A tryptophan, the largest of side chains, sits on the largely helical site considered here, alongside leucines, isoleucines and charged residues. The target was a RiboL-PSP-HEPN domain-containing protein from Pasteurellaceae, possibly a single domain of it, and the binder was a 66-residue helical miniprotein. All structures and binding effects below were computed rather than measured.

Target sequence: MKIRNELECIDYIDRDISWRKKEITSLIFLIEKSREHEKIILMKSALVLFYSHWEGHIKNCSIAYLNFLNHQGIKHCQLKENFHHLSLGENFRSGFSISKIQYQIKLYEHLSTIHDKKFKVKEENIIDTNSNLKYDILDTILLQLGFNSTLFSQKERFINEILLNNRNAIAHGELRDNKSIEDAYNEVKEHLLPLIEAFNTLVSNAVASSSYLIKPME

Starting binder: MTEKEREEIKFSFREFLKRLKEAMGEDFSDESAKLMEEAARIVLNDLPEEDLQELYEDFKEIYKNS

This is the structural model for those sequences.
């Protein structure tokens, strides 16, 4: 992945959401047209696919945003504090203990020198959906990227109980009655796309407005 | 699960994948195919392994021939 500028970042995440939206709407249409005895198993398949599009787009947008930042040549002193947190975590990925002199020296050196260093992180080490993107993991990603969590915190139950837990139950072969599957499917059909679009918009707006920079001056 | 039920499930999934690929058109990618195969593996985990392997070979033919 090589996202060198704003246009490439916006184009990448727009392409990613476009085919996902087309597949989601196509699945809904095909299930509506399906034979009545087929609907429940197809709704189970859709719930699994709906979750995959949710996790996939969150991951891809987040990685694209960090990849974009990696190519800007921006020093940490120009970036908001959340990006300093990412570089700190990466420097100490192998371990840390505040009581050990070796880590005290390493921490002091890091803090003393980081401001003049260009931002560069391994996106895949930072962004971790754990193949189990519950709200707590989403909230961690929002903090890592410097985004406000208010919209998504209002949807914590939907993310955990409707979207994630139904995918997990289906994957584990747990029996669920047909009404429970239909109710989950109808709720995801109503709420999924606005939520995916909201995250896409957070990234595109951040790139377009340069919100990753500390406010200037002076 | 009876043999008739297993065959009905396999038929339903083959037809659904064909229709999805047709609806996606040029936007049907290797990622679309991978996600559908993963969803089928998850949803149909109660099928015998022989039935699952037959279905996966059918999916490969659908991807290749359309």
């Amino acid at each position: 992945m090589k996202i060198r500028n704003e246009l490439e970042c916006i184009d990448y995440i727009d392409r990613d959401i476009s085919w996902r939206k087309k597949e989601i709407t196509s699945l809904i249409f095909l299930i509506e047209k399906s034979r009545e005895h087929e609907k429940i198993i197809l709704m189970k398949s859709a719930l699994v696919l709906f979750y995959s599009h949710w996790e996939g787009h969150i991951k891809n947008c987040s990685i694209a945003y960090l990849n974009f930042l990696n190519h800007q040549g921006i020093k940490h002193c120009q970036l908001k504090e959340n990006f300093h947190h990412l570089s700190l975590g990466e420097n100490f990925r192998s371990g840390f203990s505040i009581s050990k002199i070796q880590y005290q020296i390493k921490l002091y050196e890091h803090l003393s020198t980081i401001h003049d260093k260009k931002f560069k992180v391994k996106e895949e080490n930072i962004i971790d959906t754990n193949s189990n993107l519950k709200y707590d993991i989403l909230d961690t990603i929002l903090l890592q990227l410097g985004f406000n969590s208010t919209l998504f915190s209002q949807k914590e139950r939907f993310i955990n109980e409707i979207l994630l837990n139904n995918r997990n139950a289906i994957a584990h072969g747990e029996l669920r009655d047909n009404k429970s599957i239909e109710d989950a499917y109808n709720e995801v059909k109503e709420h999924l796309l606005p939520l995916i679009e909201a995250f896409n918009t957070l990234v595109s707006n951040a790139v377009a407005s340069s919100s990753y920079l500390i406010k200037p001056m002076e | 699960m009876t043999e008739k039920e297993r065959e009905e499930i396999k038929f339903s999934f083959r037809e659904f994948l064909k229709r999805l690929k047709e609806a996606m058109g040029e936007d049907f990618s290797d990622e679309s195919a991978k996600l559908m195969e993963e969803a089928a593996r998850i949803v149909l985990n109660d099928l015998p392994e022989e039935d699952l392997q037959e279905l996966y070979e059918d999916f490969k033919e659908i991807y290749k021939n359309s």

Each mutant was made from the best design so far and compared with it.

## Position 36

The change p.Met36Gln replaced a methionine in the binder's second helix that only grazed target Leu49. This mutant was predicted to bind more tightly and became the best design so far. Gln36 rested more fully against Leu49, which may have helped, and its amide would tolerate nearby water better than methionine.

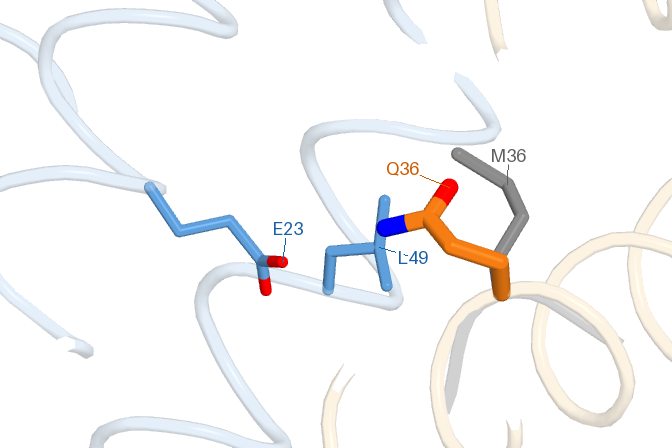
The change p.Met36Gln near target Glu23 and Leu49, with the old side chain gray, the new one orange and target residues blue. Each close-up shows one of several predicted models, with close polar atoms joined by dashes; some don't hold up in repeat predictions, and the text doesn't count them.

## Position 13

In the first helix, p.Phe13Val removed a ring that lay against target Ile41 and Ser45. The mutant looked like a large step backward in predicted binding. Val13 made no lasting contact and the binder moved, probably because valine was too short to span the gap.

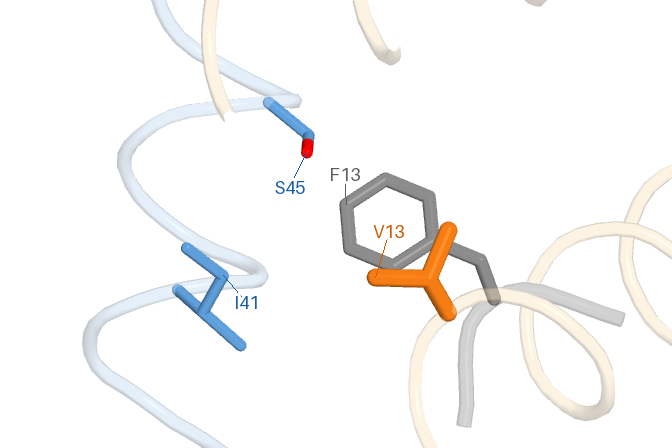
The change p.Phe13Val beside target Ile41 and Ser45.

## Positions 24, 36 and 45

Next came p.Met24Leu/p.Gln36Tyr/p.Asn45Glu. Binder Met24 had touched target Lys22 and Glu23, with a backbone hydrogen bond to Lys22. Gln36 had met target Leu49, and loop residue Asn45 had brushed target Ile170, Ala171 and Gly173. The modelled complex seemed far more loosely bound. The binder shifted, none of the new residues held a contact, and its Phe13 left target Ile41 and Ser45. No single change could be blamed.

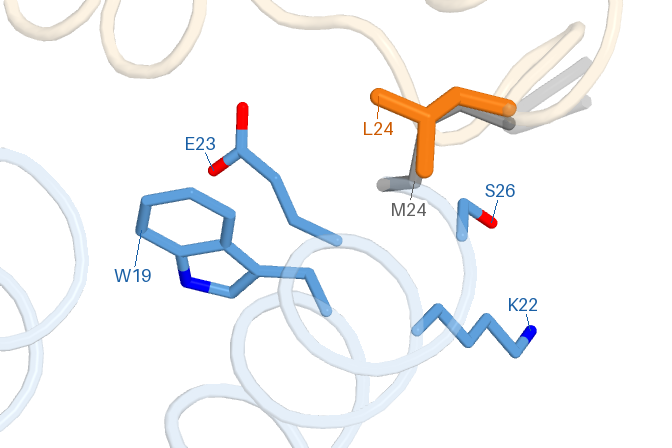
The change p.Met24Leu among target Trp19, Lys22, Glu23 and Ser26.

## Position 24

The change p.Met24Phe put a ring in place of the first-helix methionine that lay along target Lys22 and Glu23. According to the model, it probably lowered affinity sharply. The mutant could not be placed reliably on the target, so its contacts were unknown. A rigid ring may not have fitted where a flexible chain had.

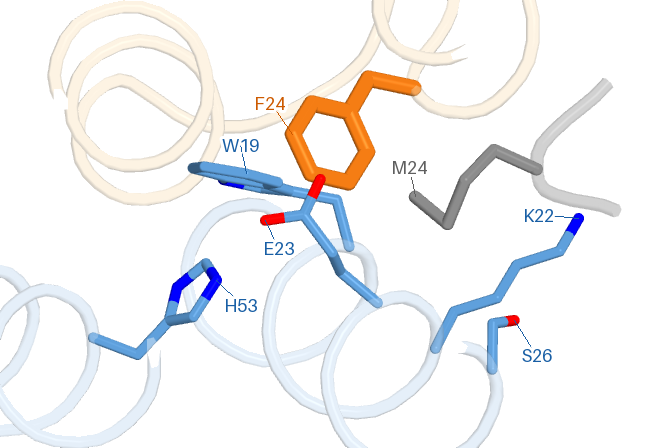
The change p.Met24Phe, laid onto the earlier design's pose, near target Trp19, Lys22 and Glu23.

## Position 35

In the second helix, p.Leu35His replaced a leucine resting on target Trp19. The mutant was predicted to bind far less tightly. Yet His35 touched target Trp19, Leu49, Ser52 and His53 and hydrogen-bonded to Glu23 and Ser52. Meanwhile, the binder lost its hydrogen bond and salt bridge to target Lys22, and its Glu31 approached the like-charged target Asp16. Those losses, and the cost of burying a polar ring, may have outweighed the gains.

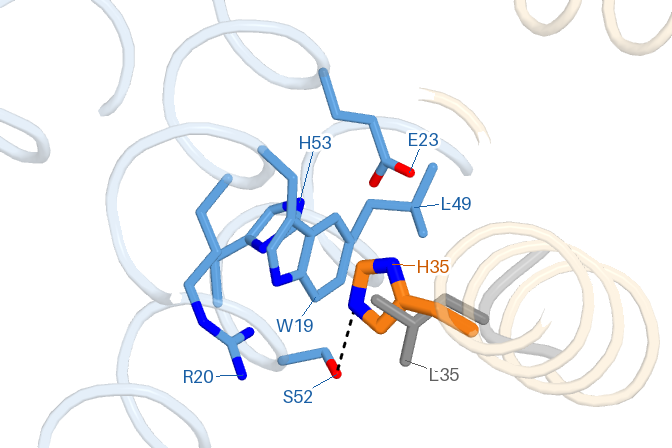
The change p.Leu35His among target Trp19, Glu23, Leu49, Ser52 and His53.

## Position 27

The change p.Asp27Glu lengthened a loop residue that leaned on target Lys22 and formed a salt bridge with it. In the prediction, this looked like a wash, and it was not kept. Glu27 preserved both interactions and added a hydrogen bond to target Ser18, perhaps worth little where water could compete.

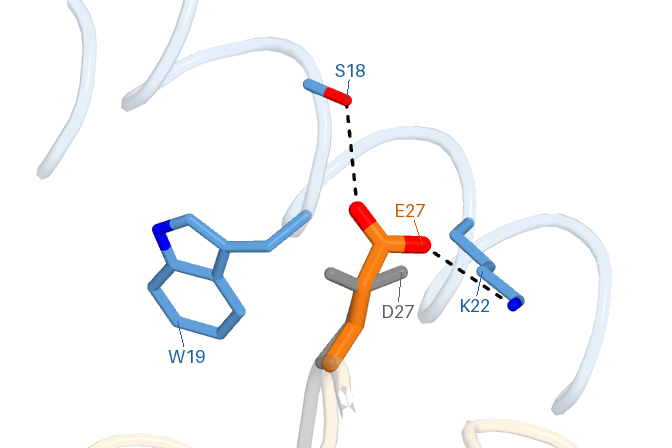
The change p.Asp27Glu near target Ser18, Trp19 and Lys22.

## Positions 23 and 43

The pair p.Ala23Ser/p.Val43Ile altered a first-helix alanine that skimmed target Lys22 and Ser26, and a second-helix valine seated against target Ile41, Lys44 and Ser45. The predicted complex seemed much looser. Ser23 hydrogen-bonded to target Ser26 and Ile43 kept the valine's partners, but binder Phe13 and Leu44 both lost target Ile41. Crowding by isoleucine was plausible, though the serine's effect was not separated.

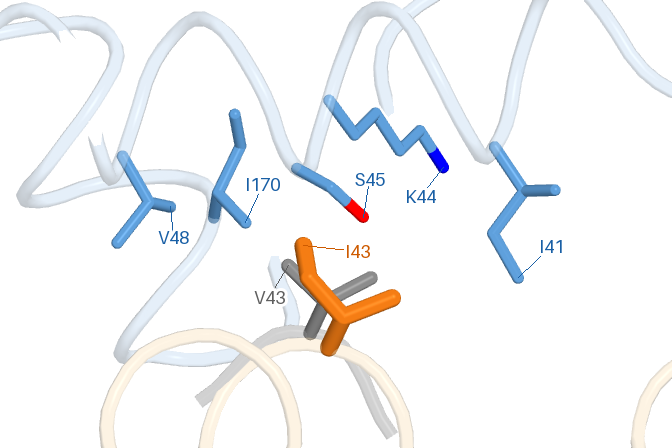
The change p.Val43Ile beside target Ile41, Lys44 and Ser45.

## Position 24 again

Here p.Met24Leu stood alone, replacing the methionine against target Lys22 and Glu23. By the model's estimate, it probably reduced affinity, though less severely than the earlier triple change. Leu24 still touched both residues, but the backbone hydrogen bond disappeared and binder Leu20 lost target Glu23. Branching may have disturbed the local fit.

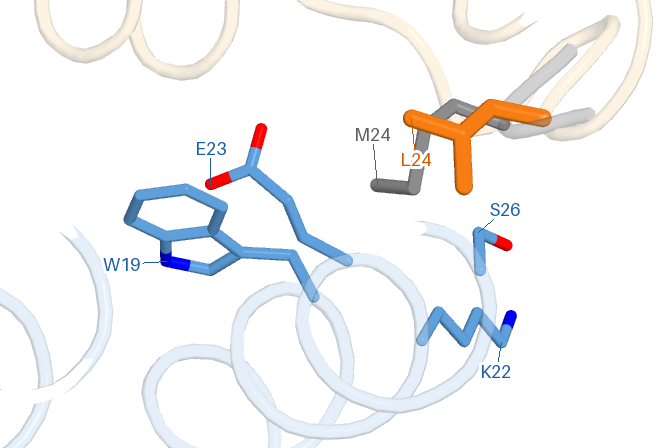
The change p.Met24Leu near target Trp19, Lys22, Glu23 and Ser26.

## Position 43

The change p.Val43Leu enlarged the binder residue facing target Ile41, Lys44 and Ser45. This mutant was expected to bind much more weakly. Leu43 kept those neighbours, but binder Phe13 and Leu44 again lost target Ile41, and binder Gln36 traded target Leu49 for a hydrogen bond to Glu23. The repeated pattern suggested that extra bulk here pried neighbouring contacts apart.

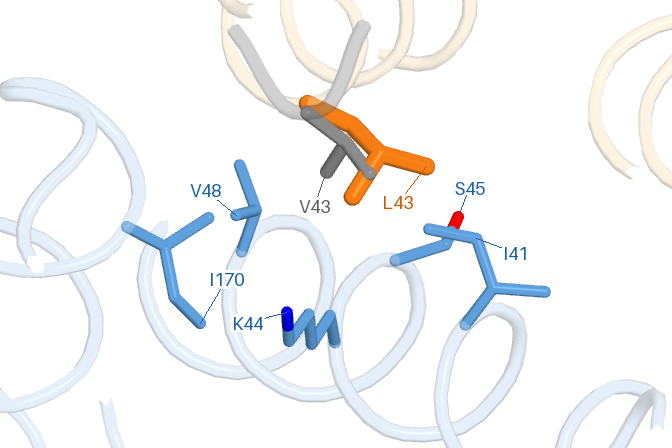
The change p.Val43Leu among target Ile41, Lys44, Ser45, Val48 and Ile170.

## Position 31

In the second helix, p.Glu31Gln neutralized a glutamate lying against target Trp19. Computationally, it looked like a major setback. The binder settled differently, with Gln31 against target Gly173 and binder Met24 no longer resting on target Lys22. The similar shapes of the two side chains pointed to charge, although the contacts did not show why it mattered.

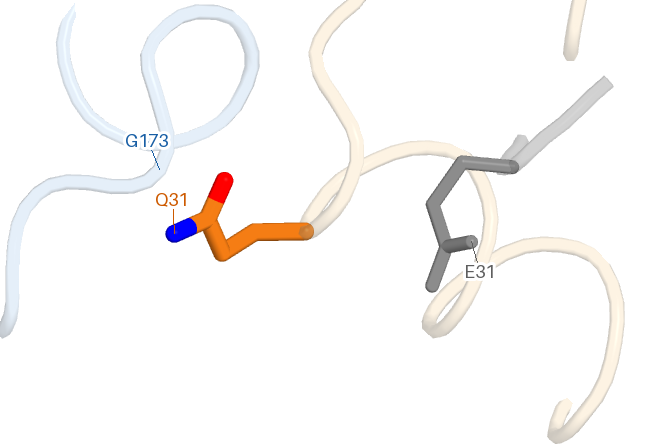
The change p.Glu31Gln near target Gly173, with the old binder laid onto the new pose.

## A further change at 24

The change p.Met24Glu placed an acid where methionine had met target Lys22 and Glu23. The modelled complex seemed far less tightly held. Glu24 retained the backbone hydrogen bond but no longer nestled against Lys22, and it sat close to target Glu23. Repulsion between the acids was a likely cause.

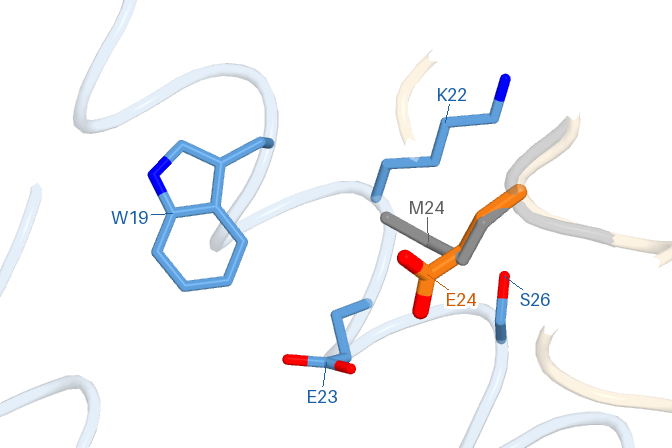
The change p.Met24Glu beside target Lys22 and Glu23.

## Positions 12 and 47

The pair p.Ser12Val/p.Leu47Phe replaced a first-helix serine that touched and hydrogen-bonded to target Glu38, and a loop leucine with no regular target partner. The model suggested that affinity probably rose, making this the best design so far. Val12 gave up the hydrogen bond but lay against target Glu38 and Leu42, while Phe47 stayed clear of the target. Binder Asn45 gained a hydrogen bond to the backbone of target Ile170, and binder Leu44 lost target Ile41. Added nonpolar contact may have helped, but neither change was tested alone.

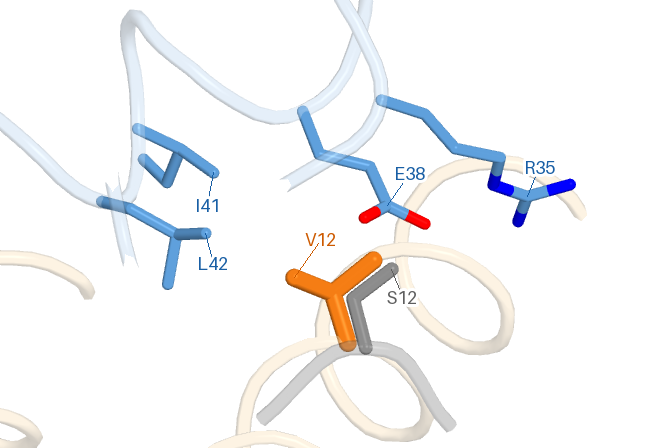
The change p.Ser12Val near target Arg35, Glu38, Ile41 and Leu42.

## Positions 35 and 39

Both parts of p.Leu35Glu/p.Ala39Ile fell in the second helix, where Leu35 now touched target Trp19 and Ser52, and Ala39 faced target Val48 and Leu49. The mutant was predicted to bind far more weakly. The binder moved, leaving Glu35 without a partner and Ile39 against target Ser45, and several first-helix contacts vanished. Either a charge on a greasy patch or bulk in a tight space could have been responsible.

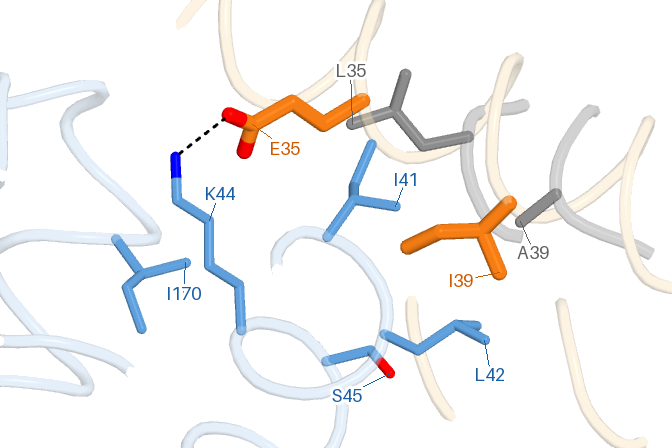
The changes p.Leu35Glu/p.Ala39Ile near target Ile41, Lys44 and Ser45, with the old binder laid onto the new pose.

## Position 31 again

The change p.Glu31Asp shortened the binder's acid beside target Trp19. Predicted binding looked about even, so the glutamate stayed. Asp31 still touched the tryptophan. Together with the glutamine mutant, this suggested that negative charge mattered more than length.

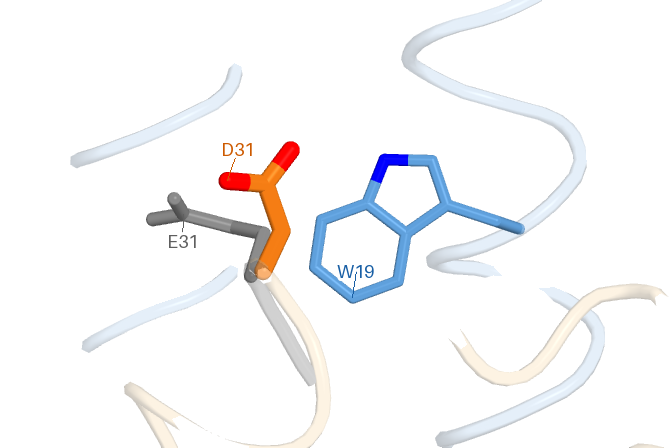
The change p.Glu31Asp beside target Trp19.

## Position 27 again

The change p.Asp27Gln removed the loop charge paired with target Lys22. The computed complex seemed about as tightly bound, and the change was not adopted. Gln27 still leaned on Lys22 and hydrogen-bonded to target Ser18, though the salt bridge and binder Met24's backbone hydrogen bond were gone. Both were apparently replaceable.

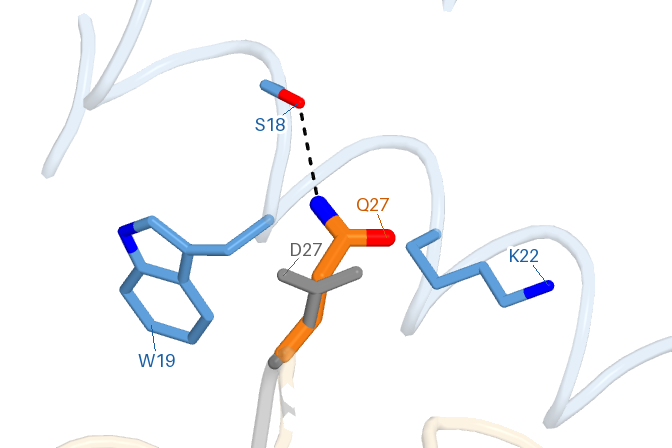
The change p.Asp27Gln near target Ser18, Trp19 and Lys22.

## Positions 33, 36 and 56

In p.Ala33Leu/p.Gln36Phe/p.Tyr56Met, only Gln36 had engaged the target, touching Leu49 and by now hydrogen-bonding to Glu23. Binder Ala33, in the second helix, and Tyr56, in the third, had no consistent contact. According to the model, the trio probably boosted affinity, and it became the best design so far. Phe36 merely brushed Leu49, and Leu33 and Met56 stayed off the target. The contacts did not explain the gain, though better packing within the binder was one possibility.

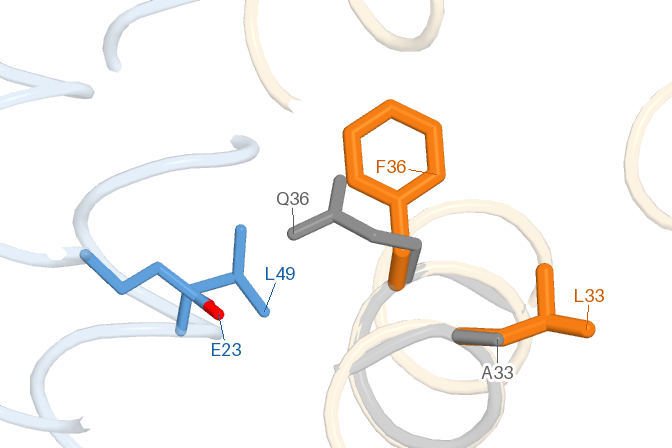
The changes p.Ala33Leu/p.Gln36Phe, shown with target Glu23 and Leu49.

## Positions 12, 31 and 43

The set p.Val12Ile/p.Glu31Val/p.Val43Trp altered binder Val12 against target Glu38 and Leu42, Glu31 against target Trp19, and Val43 against target Ile41, Lys44 and Ser45. The mutant was predicted to bind far less tightly. Ile12 additionally reached target Ile41, Val31 still met Trp19, and Trp43 exchanged Ser45 for target Ile170. Lost charge at 31 and bulk at 43 both echoed earlier losses, but their shares were unresolved.

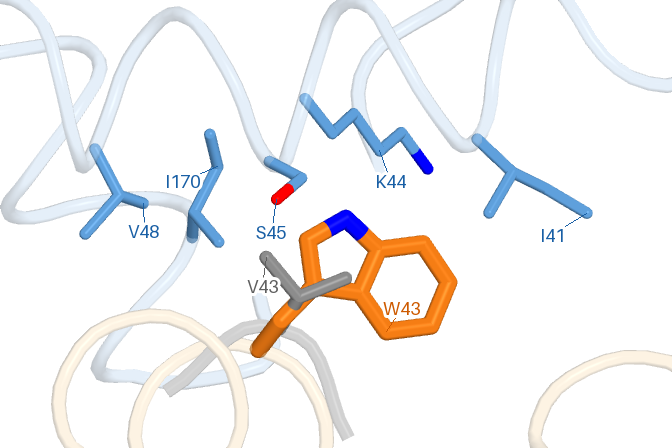
The change p.Val43Trp among target Ile41, Lys44, Ser45, Val48 and Ile170.

## The resulting design

The best design overall carried p.Ser12Val/p.Ala33Leu/p.Met36Phe/p.Leu47Phe/p.Tyr56Met. It was predicted to bind far better than the starting binder, with a confidently modelled interface.

Final binder: MTEKEREEIKFVFREFLKRLKEAMGEDFSDESLKLFEEAARIVLNDFPEEDLQELMEDFKEIYKNS

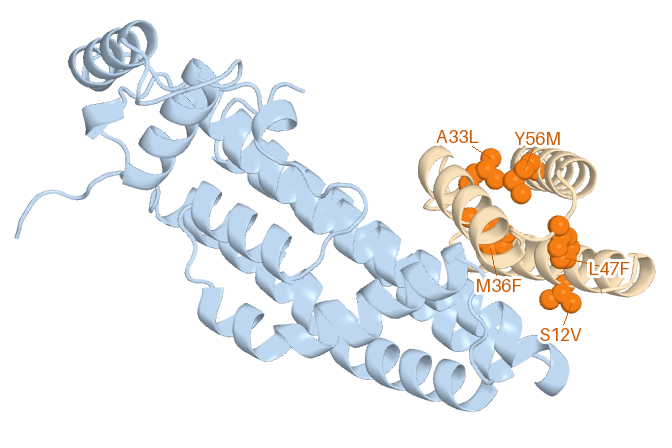
The whole final complex, with the target pale blue, the binder pale orange and side chains differing from the start as orange spheres.

## What this target wants

The predictions favored a closely fitted, mostly nonpolar face. In the binder's first helix, that meant a large side chain such as Phe13 over target Ile41 and Ser45, and a flexible, uncharged Met24 beside target Lys22 and Glu23. Binder Phe16 and Leu20, never varied, covered target Leu27 and Leu30. Val12 against target Leu42 was favored only as part of a pair.

In the second helix, the predictions favored an acid at 31 and leucine at 35, both against target Trp19, and a compact Val43 against target Ile41, Lys44 and Ser45. Binder Ala39 and Ile42 covered target Val48, although neither was tested alone. Position 36 accepted glutamine or, alongside other changes, phenylalanine, and loop position 27 tolerated aspartate, glutamate or glutamine.

The predictions argued against shrinking binder residue 13, enlarging 43, neutralizing 31, making 35 polar, or putting a branch, ring or acid at 24. Extra hydrogen bonds were no guarantee of better predicted binding, especially when existing contacts were lost in exchange.